Q: How can a small binder grip a site where hydrophobic side chains lie among acidic loops and exposed backbone? The target is a DUF1269 domain-containing protein from Actinomycetes.

Target: MTVTFDDQLGPIDYLIIEFPGGRVTAAGFAQLLELVDGGSIRVLDLEFVAATADGGARIIGLDELGPVEGFDMTVFDGASSGLADTTDLAEIGRALRPGSIAAILVYEELTMLPVIAAWERADARVLGEGVIPVADMLAALDTEPNTVAPDSHGRS

Starting minibinder: SEERFENSNEAIIRYGVKVGRDASEEEIKLIGKIFQSLDLRDKVLEIAEDLSEEDRAFLERALEEGEEEEDVPGISPLDLFLSVFSRR

Predicted structure:
């Protein structure tokens, strides 16, 4: 039996992005579509969240985004699955500035699957995989004990 | 359908099928709870009609077990999804 790369699972990841002032920009979403169309990722959920005056958040529809100049956001009508819902919102609401909109993207990563499939046809095996978020990487560097005075580089 | 753009609901179900081929009893329950929380019963049954007997049986079992489990406040479909799938 031959296993094709279409039978493989990609890892699941997510991204939460704040748009200050509620001004959702076109360029990032056009780039997202290129990744989807090119087969680099598969979207499992795309939700938009508006900050509320009381420090909370609520999910909003694409029709509530206002104009996104140069890009038709309705191409994403099929992307909302509800995977991220109101129970996820309290933490996001505390992180958002007033007037901001967040996008929550949950996706399957497909980019390495053809490479892994080619290696497996040659009898190689994956021994491990994982993701190290940039913030965790930077935090680990800051906790190194007592050997170096910090330089003035812009960490925030 | 001739839509070029795959629906996220269908993607979630198909991902669950692939995981389900080796799913533990606990994972089957969690996958079913995800389907229930996202109100995917009809879509799951639709997709199941085109699958192998084994994959269809998995989906039907997941739907049944997910409908028997109920509400833990503060746990979202995303939390369940990440607990089942991100550990793979």
């Amino acid at each position: 039996m031959t296993v094709t790369f279409d039978d493989q699972l990609g890892p699941i990841d997510y991204l939460i992005i704040e748009f200050p002032g509620g001004r959702v920009t076109a360029a990032g979403f056009a780039q997202l579509l290129e990744l989807v169309d090119g087969g680099s990722i598969r979207v499992l959920d795309l939700e938009f969240v508006a900050a509320t005056a009381d420090g909370g958040a609520r999910i909003i529809g694409l029709d509530e985004l206002g104009p996104v100049e140069g890009f038709d956001m309705t191409v994403f009508d099929g992307a909302s699955s509800g995977l991220a819902d109101t129970t996820d919102l309290a933490e996001i609401g505390r992180a958002l500035r007033p007037g901001s909109i967040a996008a929550i993207l949950v996706y399957e990563e497909l980019t390495m699957l053809p490479v892994i499939a080619a290696w497996e046809r040659a009898d190689a095996r994956v021994l491990g995989e994982g993701v190290i978020p940039v913030a965790d990487m930077l935090a680990a560097l800051d906790t190194e004990p007592n050997t170096v005075a910090p330089d003035s580089h812009g960490r925030s | 359908s001739e839509e070029r753009f795959e629906n996220s609901n269908e993607a979630i179900i198909r991902y669950g099928v692939k995981v389900g081929r080796d799913a533990s009893e606990e994972e089957i329950k969690l996958i079913g709870k995800i389907f229930q929380s996202l109100d995917l019963r009809d879509k799951v049954l639709e997709i199941a009609e085109d699958l192998s007997e084994e994959d269809r049986a998995f989906l039907e079992r997941a739907l049944e077990e997910g409908e028997e489990e109920e509400d833990v406040p503060g746990i979202s479909p995303l939390d369940l999804f990440l607990s089942v799938f991100s550990r793979r």

A: It has to cover the nonpolar surface without stranding the polar groups. All structures and mutation effects here are inferred from computed predictions, not measured. Each round mutates the parent, the best binder so far, and only a higher-ranking variant replaces it. Mutated residues are always the binder's.

Q: What do N9Q, K18T and L78K do?

A: Asn9 touches target Ser81, Lys18 target Leu9, and Leu78 target Leu83 and Val106. The ranking holds about level, so the parent stays. Gln9 loses its contact, Thr18 adds target Asp7, and Lys78 trades Val106 for a salt bridge to target Asp88. Gains may offset losses.

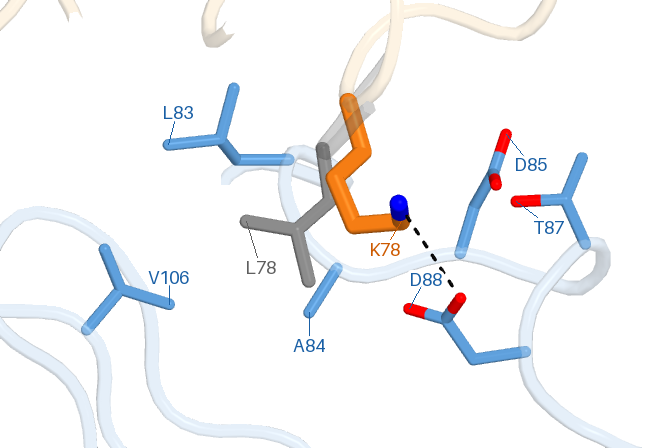
L78K near target Leu83, Asp88 and Val106, with the old side chain gray, the new one orange and target residues blue. In every panel, a dashed line is a polar contact in that particular model; the text counts only contacts that most of the models share.

Q: And I34L with L38F?

A: Ile34 has no steady partner, while Leu38 rests against target Gly82 and Leu83. The variant ranks far lower and cannot be placed reliably. Phenylalanine may be too bulky for that loop, though neither mutation is isolated.

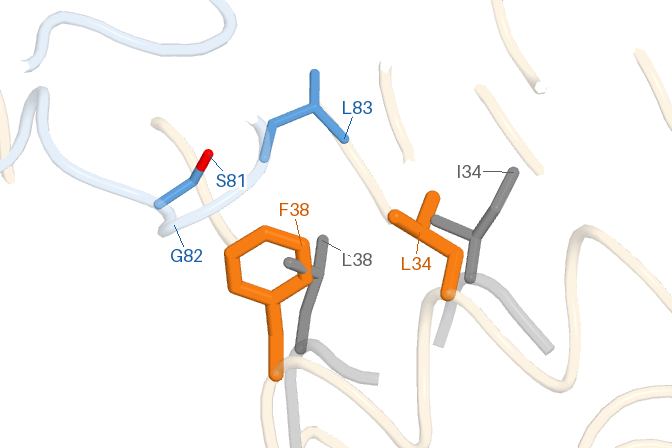
L38F and I34L, overlaid on the parent's pose, near target Gly82 and Leu83.

Q: What about E6Q and Y15F?

A: Glu6 pairs with target Arg42. Tyr15 touches target Leu9, Ile12 and Glu108 and hydrogen-bonds to the backbone of target Gly10. The modelled interface deteriorates. Gln6 only grazes target Gly78; Phe15 keeps its packing but lacks the bonding hydroxyl, a plausible cause.

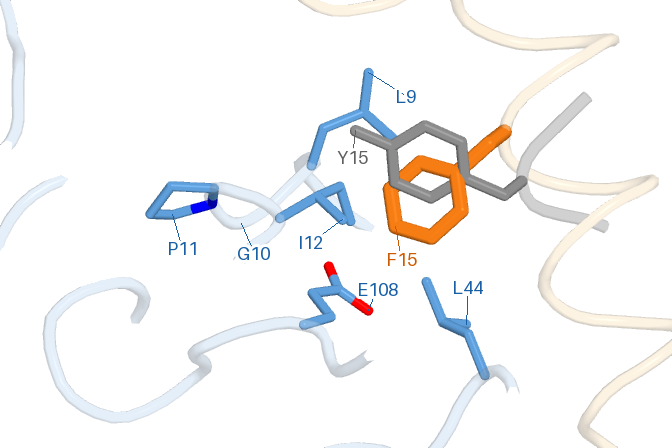
Y15F near target Leu9, Gly10 and Glu108.

Q: How do E6N and I12L fare?

A: Glu6 has its salt bridge, and binder Ile12 lies against target Leu44 and Leu83. The pair is computed to be roughly neutral and is not kept. Asn6 has no steady partner and Leu12 retains only Leu83, but new hydrogen bonds to target Ser81 may compensate.

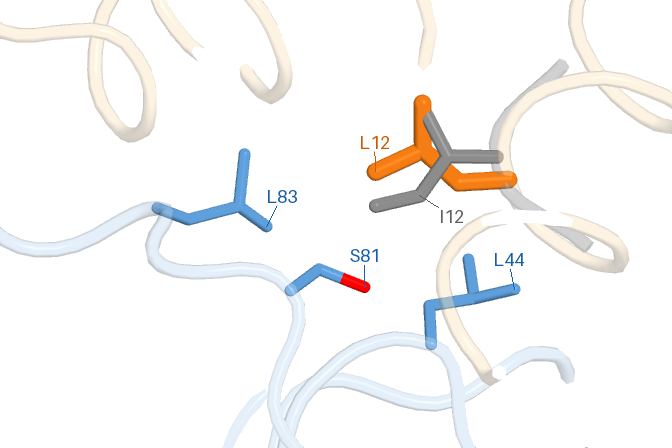
I12L near target Leu44, Ser81 and Leu83.

Q: And E2R with E6I?

A: Glu2 makes no steady contact; Glu6 still pairs with target Arg42. The modelled interface improves, making this the parent. Arg2 stays free, while Ile6 settles against target Val36, Phe76 and Ala79, and binder Ser8 and Asn9 gain hydrogen bonds to target Ser81. Covering that nonpolar patch probably outweighs the salt bridge.

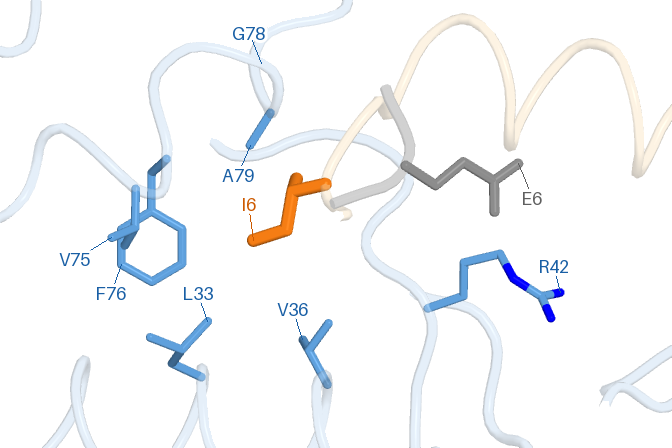
E6I near target Val36, Arg42, Phe76 and Ala79.

Q: What follows from I6W, N9V and A11F?

A: Ile6 covers that patch, Asn9 bonds to target Ser81, and Ala11 touches target Arg42. The combination is computed to be strongly unfavorable, with no dependable pose. Two large rings may crowd the interface, but the effects cannot be separated.

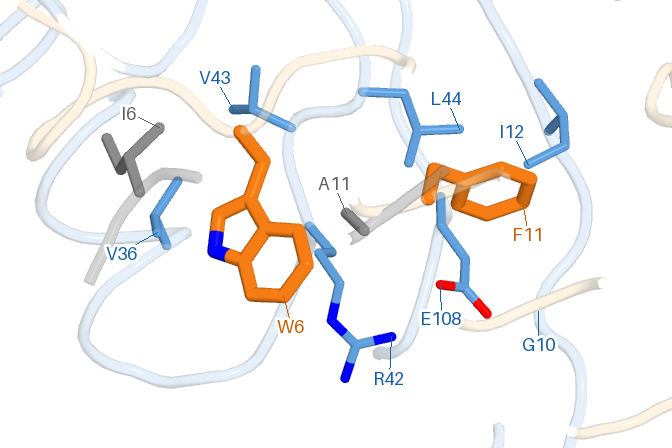
I6W and A11F, overlaid on the parent's pose, near target Val36 and Arg42.

Q: What about S8P with I12L?

A: Ser8 hydrogen-bonds to target Gly78, Ala79 and Ser81; binder Ile12 touches target Leu44 and Leu83. This ranks far lower, and its placement is uncertain. Since I12L is tolerated in an earlier round, suspicion falls on proline, which lacks both serine's hydroxyl and its backbone NH.

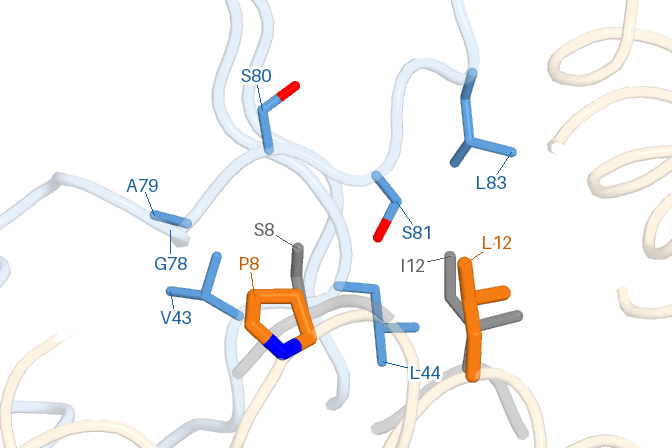
S8P and I12L near target Leu44, Gly78 and Ala79.

Q: And I6S with L30K?

A: Ile6 contacts target Val36, Phe76 and Ala79; Leu30 has no steady partner. The result is computed to be unfavorable. Ser6 merely brushes target Gly78 and Lys30 adds no contact, so uncovering the patch is the likely cost.

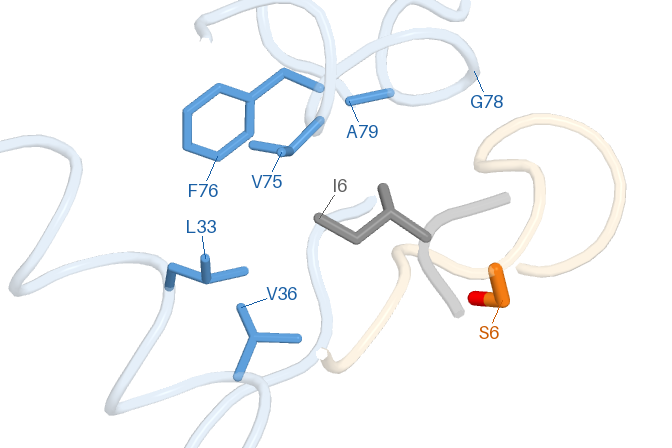
I6S near target Val36, Phe76 and Gly78.

Q: What do N9S and F81W do?

A: Asn9 bonds to target Ser81, and Phe81 spans target Ile12, Leu44 and Leu83. The modelled interface deteriorates sharply. Ser9 loses the hydrogen bonds and Trp81 loses Leu83. Both may loosen the hold on the same target loop.

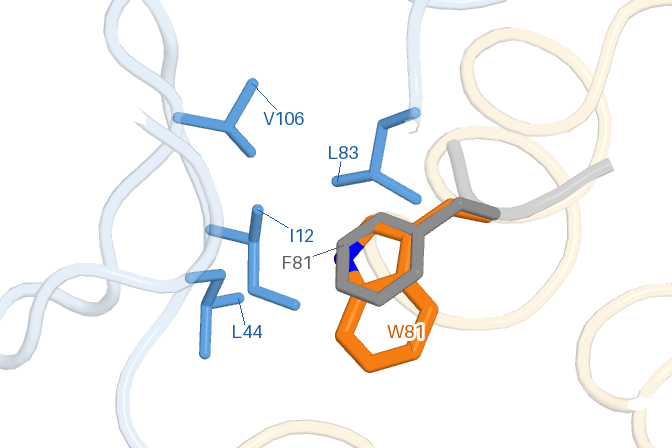
F81W near target Ile12, Leu44 and Leu83.

Q: How about Y15F with R88H?

A: Tyr15 bonds to target Gly10, while Arg88 skims target Leu9 and Glu129. The variant ranks much lower. His88 has no steady contact, and Phe15 again packs without the hydrogen bond. Two setbacks sharing Y15F suggest that the hydroxyl matters.

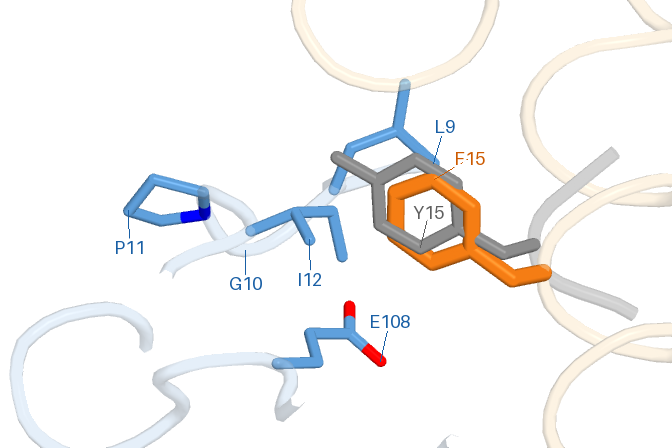
Y15F near target Leu9, Gly10 and Ile12.

Q: And N7D, K18R and D22S?

A: Asn7 grazes target Gly78 and Asp22 is free. Lys18 contacts target Asp6, Gln8 and Leu9, near the like charge of target Arg42. The set is computed to be favorable and becomes the parent. Arg18 adds a salt bridge to target Glu108, while the other two gain nothing. That bridge may help, but its share is unknown.

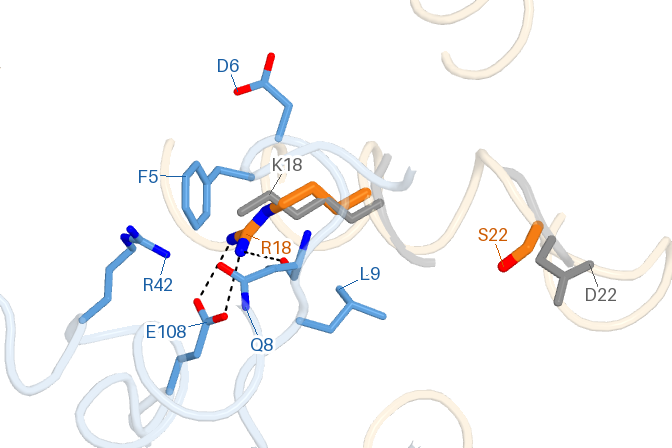
K18R and D22S near target Leu9, Arg42 and Glu108.

Q: What happens with P77W and F81K?

A: Pro77 touches target Leu83 and Asp85; Phe81 covers its three hydrophobic partners. The design ranks far lower, without a reliable pose. Burying lysine's charge is probably costly, and tryptophan may add crowding.

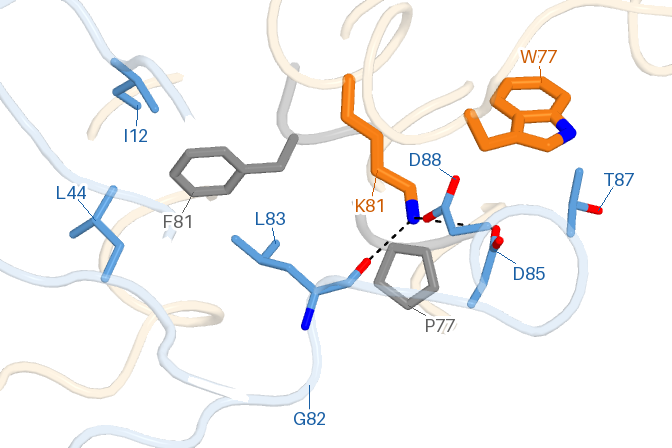
F81K and P77W near target Ile12, Leu83 and Asp85.

Q: And R18K with P77I?

A: Arg18 bridges to target Glu108, and Pro77 meets target Leu83 and Asp85. The modelled interface is about unchanged, so the parent stays. Lys18 loses the bridge but bonds to the backbone of target Asp6, Ile77's backbone bonds to Asp85, and binder Arg88 pairs with target Glu129. The Glu108 bridge seems dispensable or replaceable.

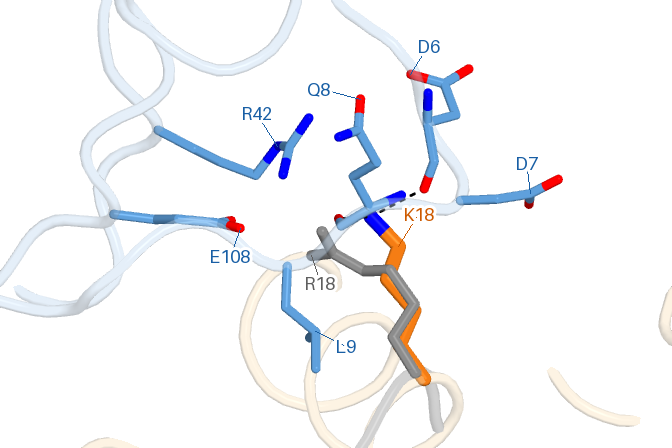
R18K near target Asp6, Gln8 and Glu108.

Q: What about A11V and L38A?

A: Ala11 lightly touches target Val43 and Leu44; Leu38 rests on target Gly82 and Leu83. The pair is computed to be highly unfavorable and leaves no trustworthy pose. Valine may crowd one spot, or alanine leave a gap at the other.

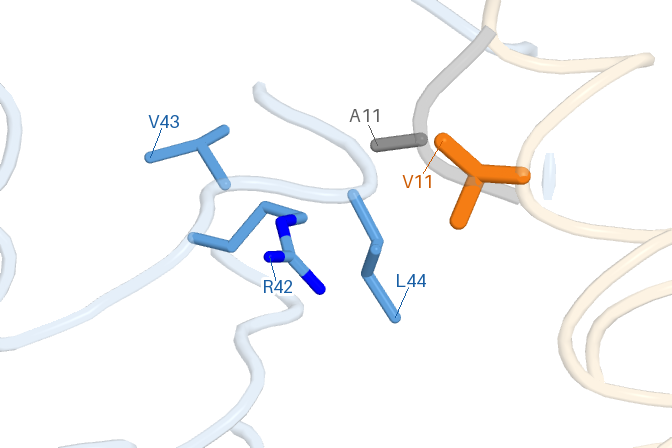
A11V near target Arg42, Val43 and Leu44.

Q: How do L38F and R87I fare?

A: Leu38 has those same partners, and Arg87 has no steady one. This ranks far lower, with the binder's position unresolved. Both rounds containing L38F end this way, suggesting that the ring fits poorly.

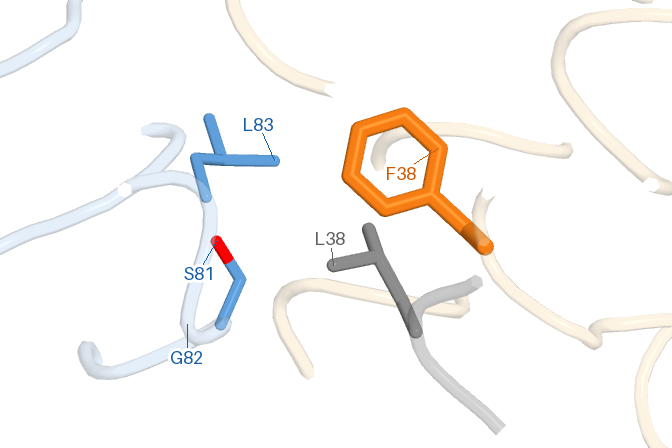
L38F near target Ser81, Gly82 and Leu83.

Q: And F81R with F85I?

A: Phe81 lies on target Ile12, Leu44 and Leu83; Phe85 lacks steady contact. The modelled interface deteriorates severely, and no clear pose emerges. Charge on that hydrophobic cluster is again the likely problem.

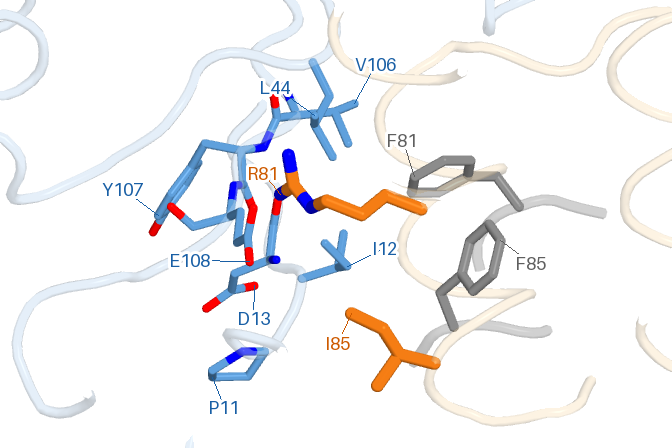
F81R and F85I, overlaid on the parent's pose, near target Ile12 and Leu44.

Q: What do R4K and S37R do?

A: Neither Arg4 nor Ser37 steadily touches the target. The variant ranks higher and becomes the parent. Lys4 forms a salt bridge with target Asp37, and Arg37 another with target Asp85. Matching the acidic rim probably helps, though neither mutation can be credited alone.

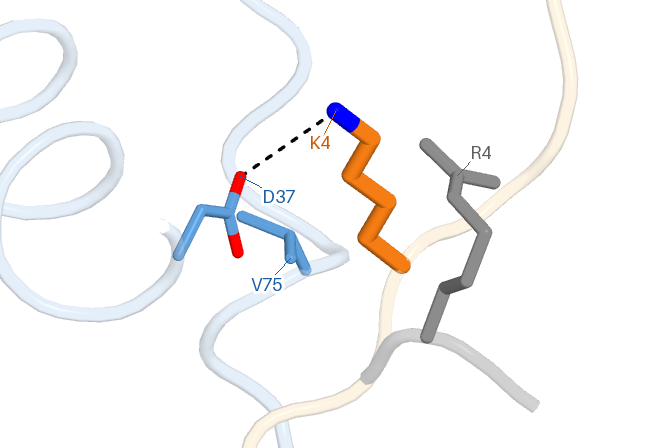
R4K near target Asp37 and Val75.

Q: Which design is best overall?

A: That one, carrying E2R, R4K, E6I, N7D, K18R, D22S and S37R. It ranks far higher than the start, with a confidently predicted interface.

Its sequence: SREKFIDSNEAIIRYGVRVGRSASEEEIKLIGKIFQRLDLRDKVLEIAEDLSEEDRAFLERALEEGEEEEDVPGISPLDLFLSVFSRR

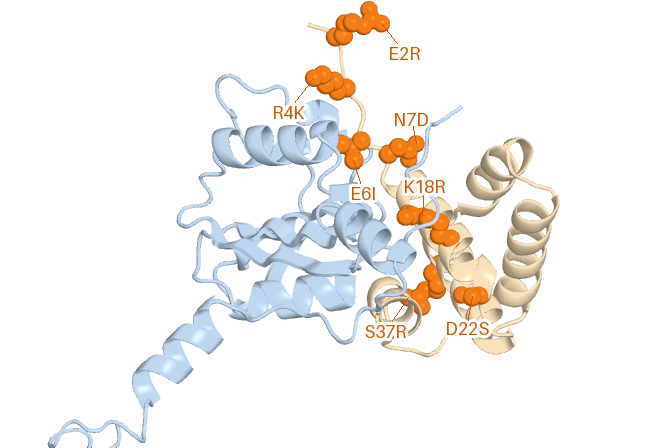
The final complex, with the target pale blue, the binder pale orange and side chains that differ from the start as orange spheres.

Q: So what does this target want from a binder?

A: The predictions favor a fitted hydrophobic core: binder Ile12, Leu38, Leu78 and Phe81 around target Leu83, plus binder Ile6 on target Val36, Phe76 and Ala79. They favor hydroxyls at binder Ser8 and Tyr15 to bond with target backbone, and positive side chains at binder positions 4, 18 and 37 facing the acidic rim.

They disfavor variants with charge or tryptophan at binder position 81, phenylalanine or alanine at 38, proline at 8, phenylalanine at 15, serine or tryptophan at 6, or more bulk at 11. Every round combines mutations, so each single-position preference remains an inference.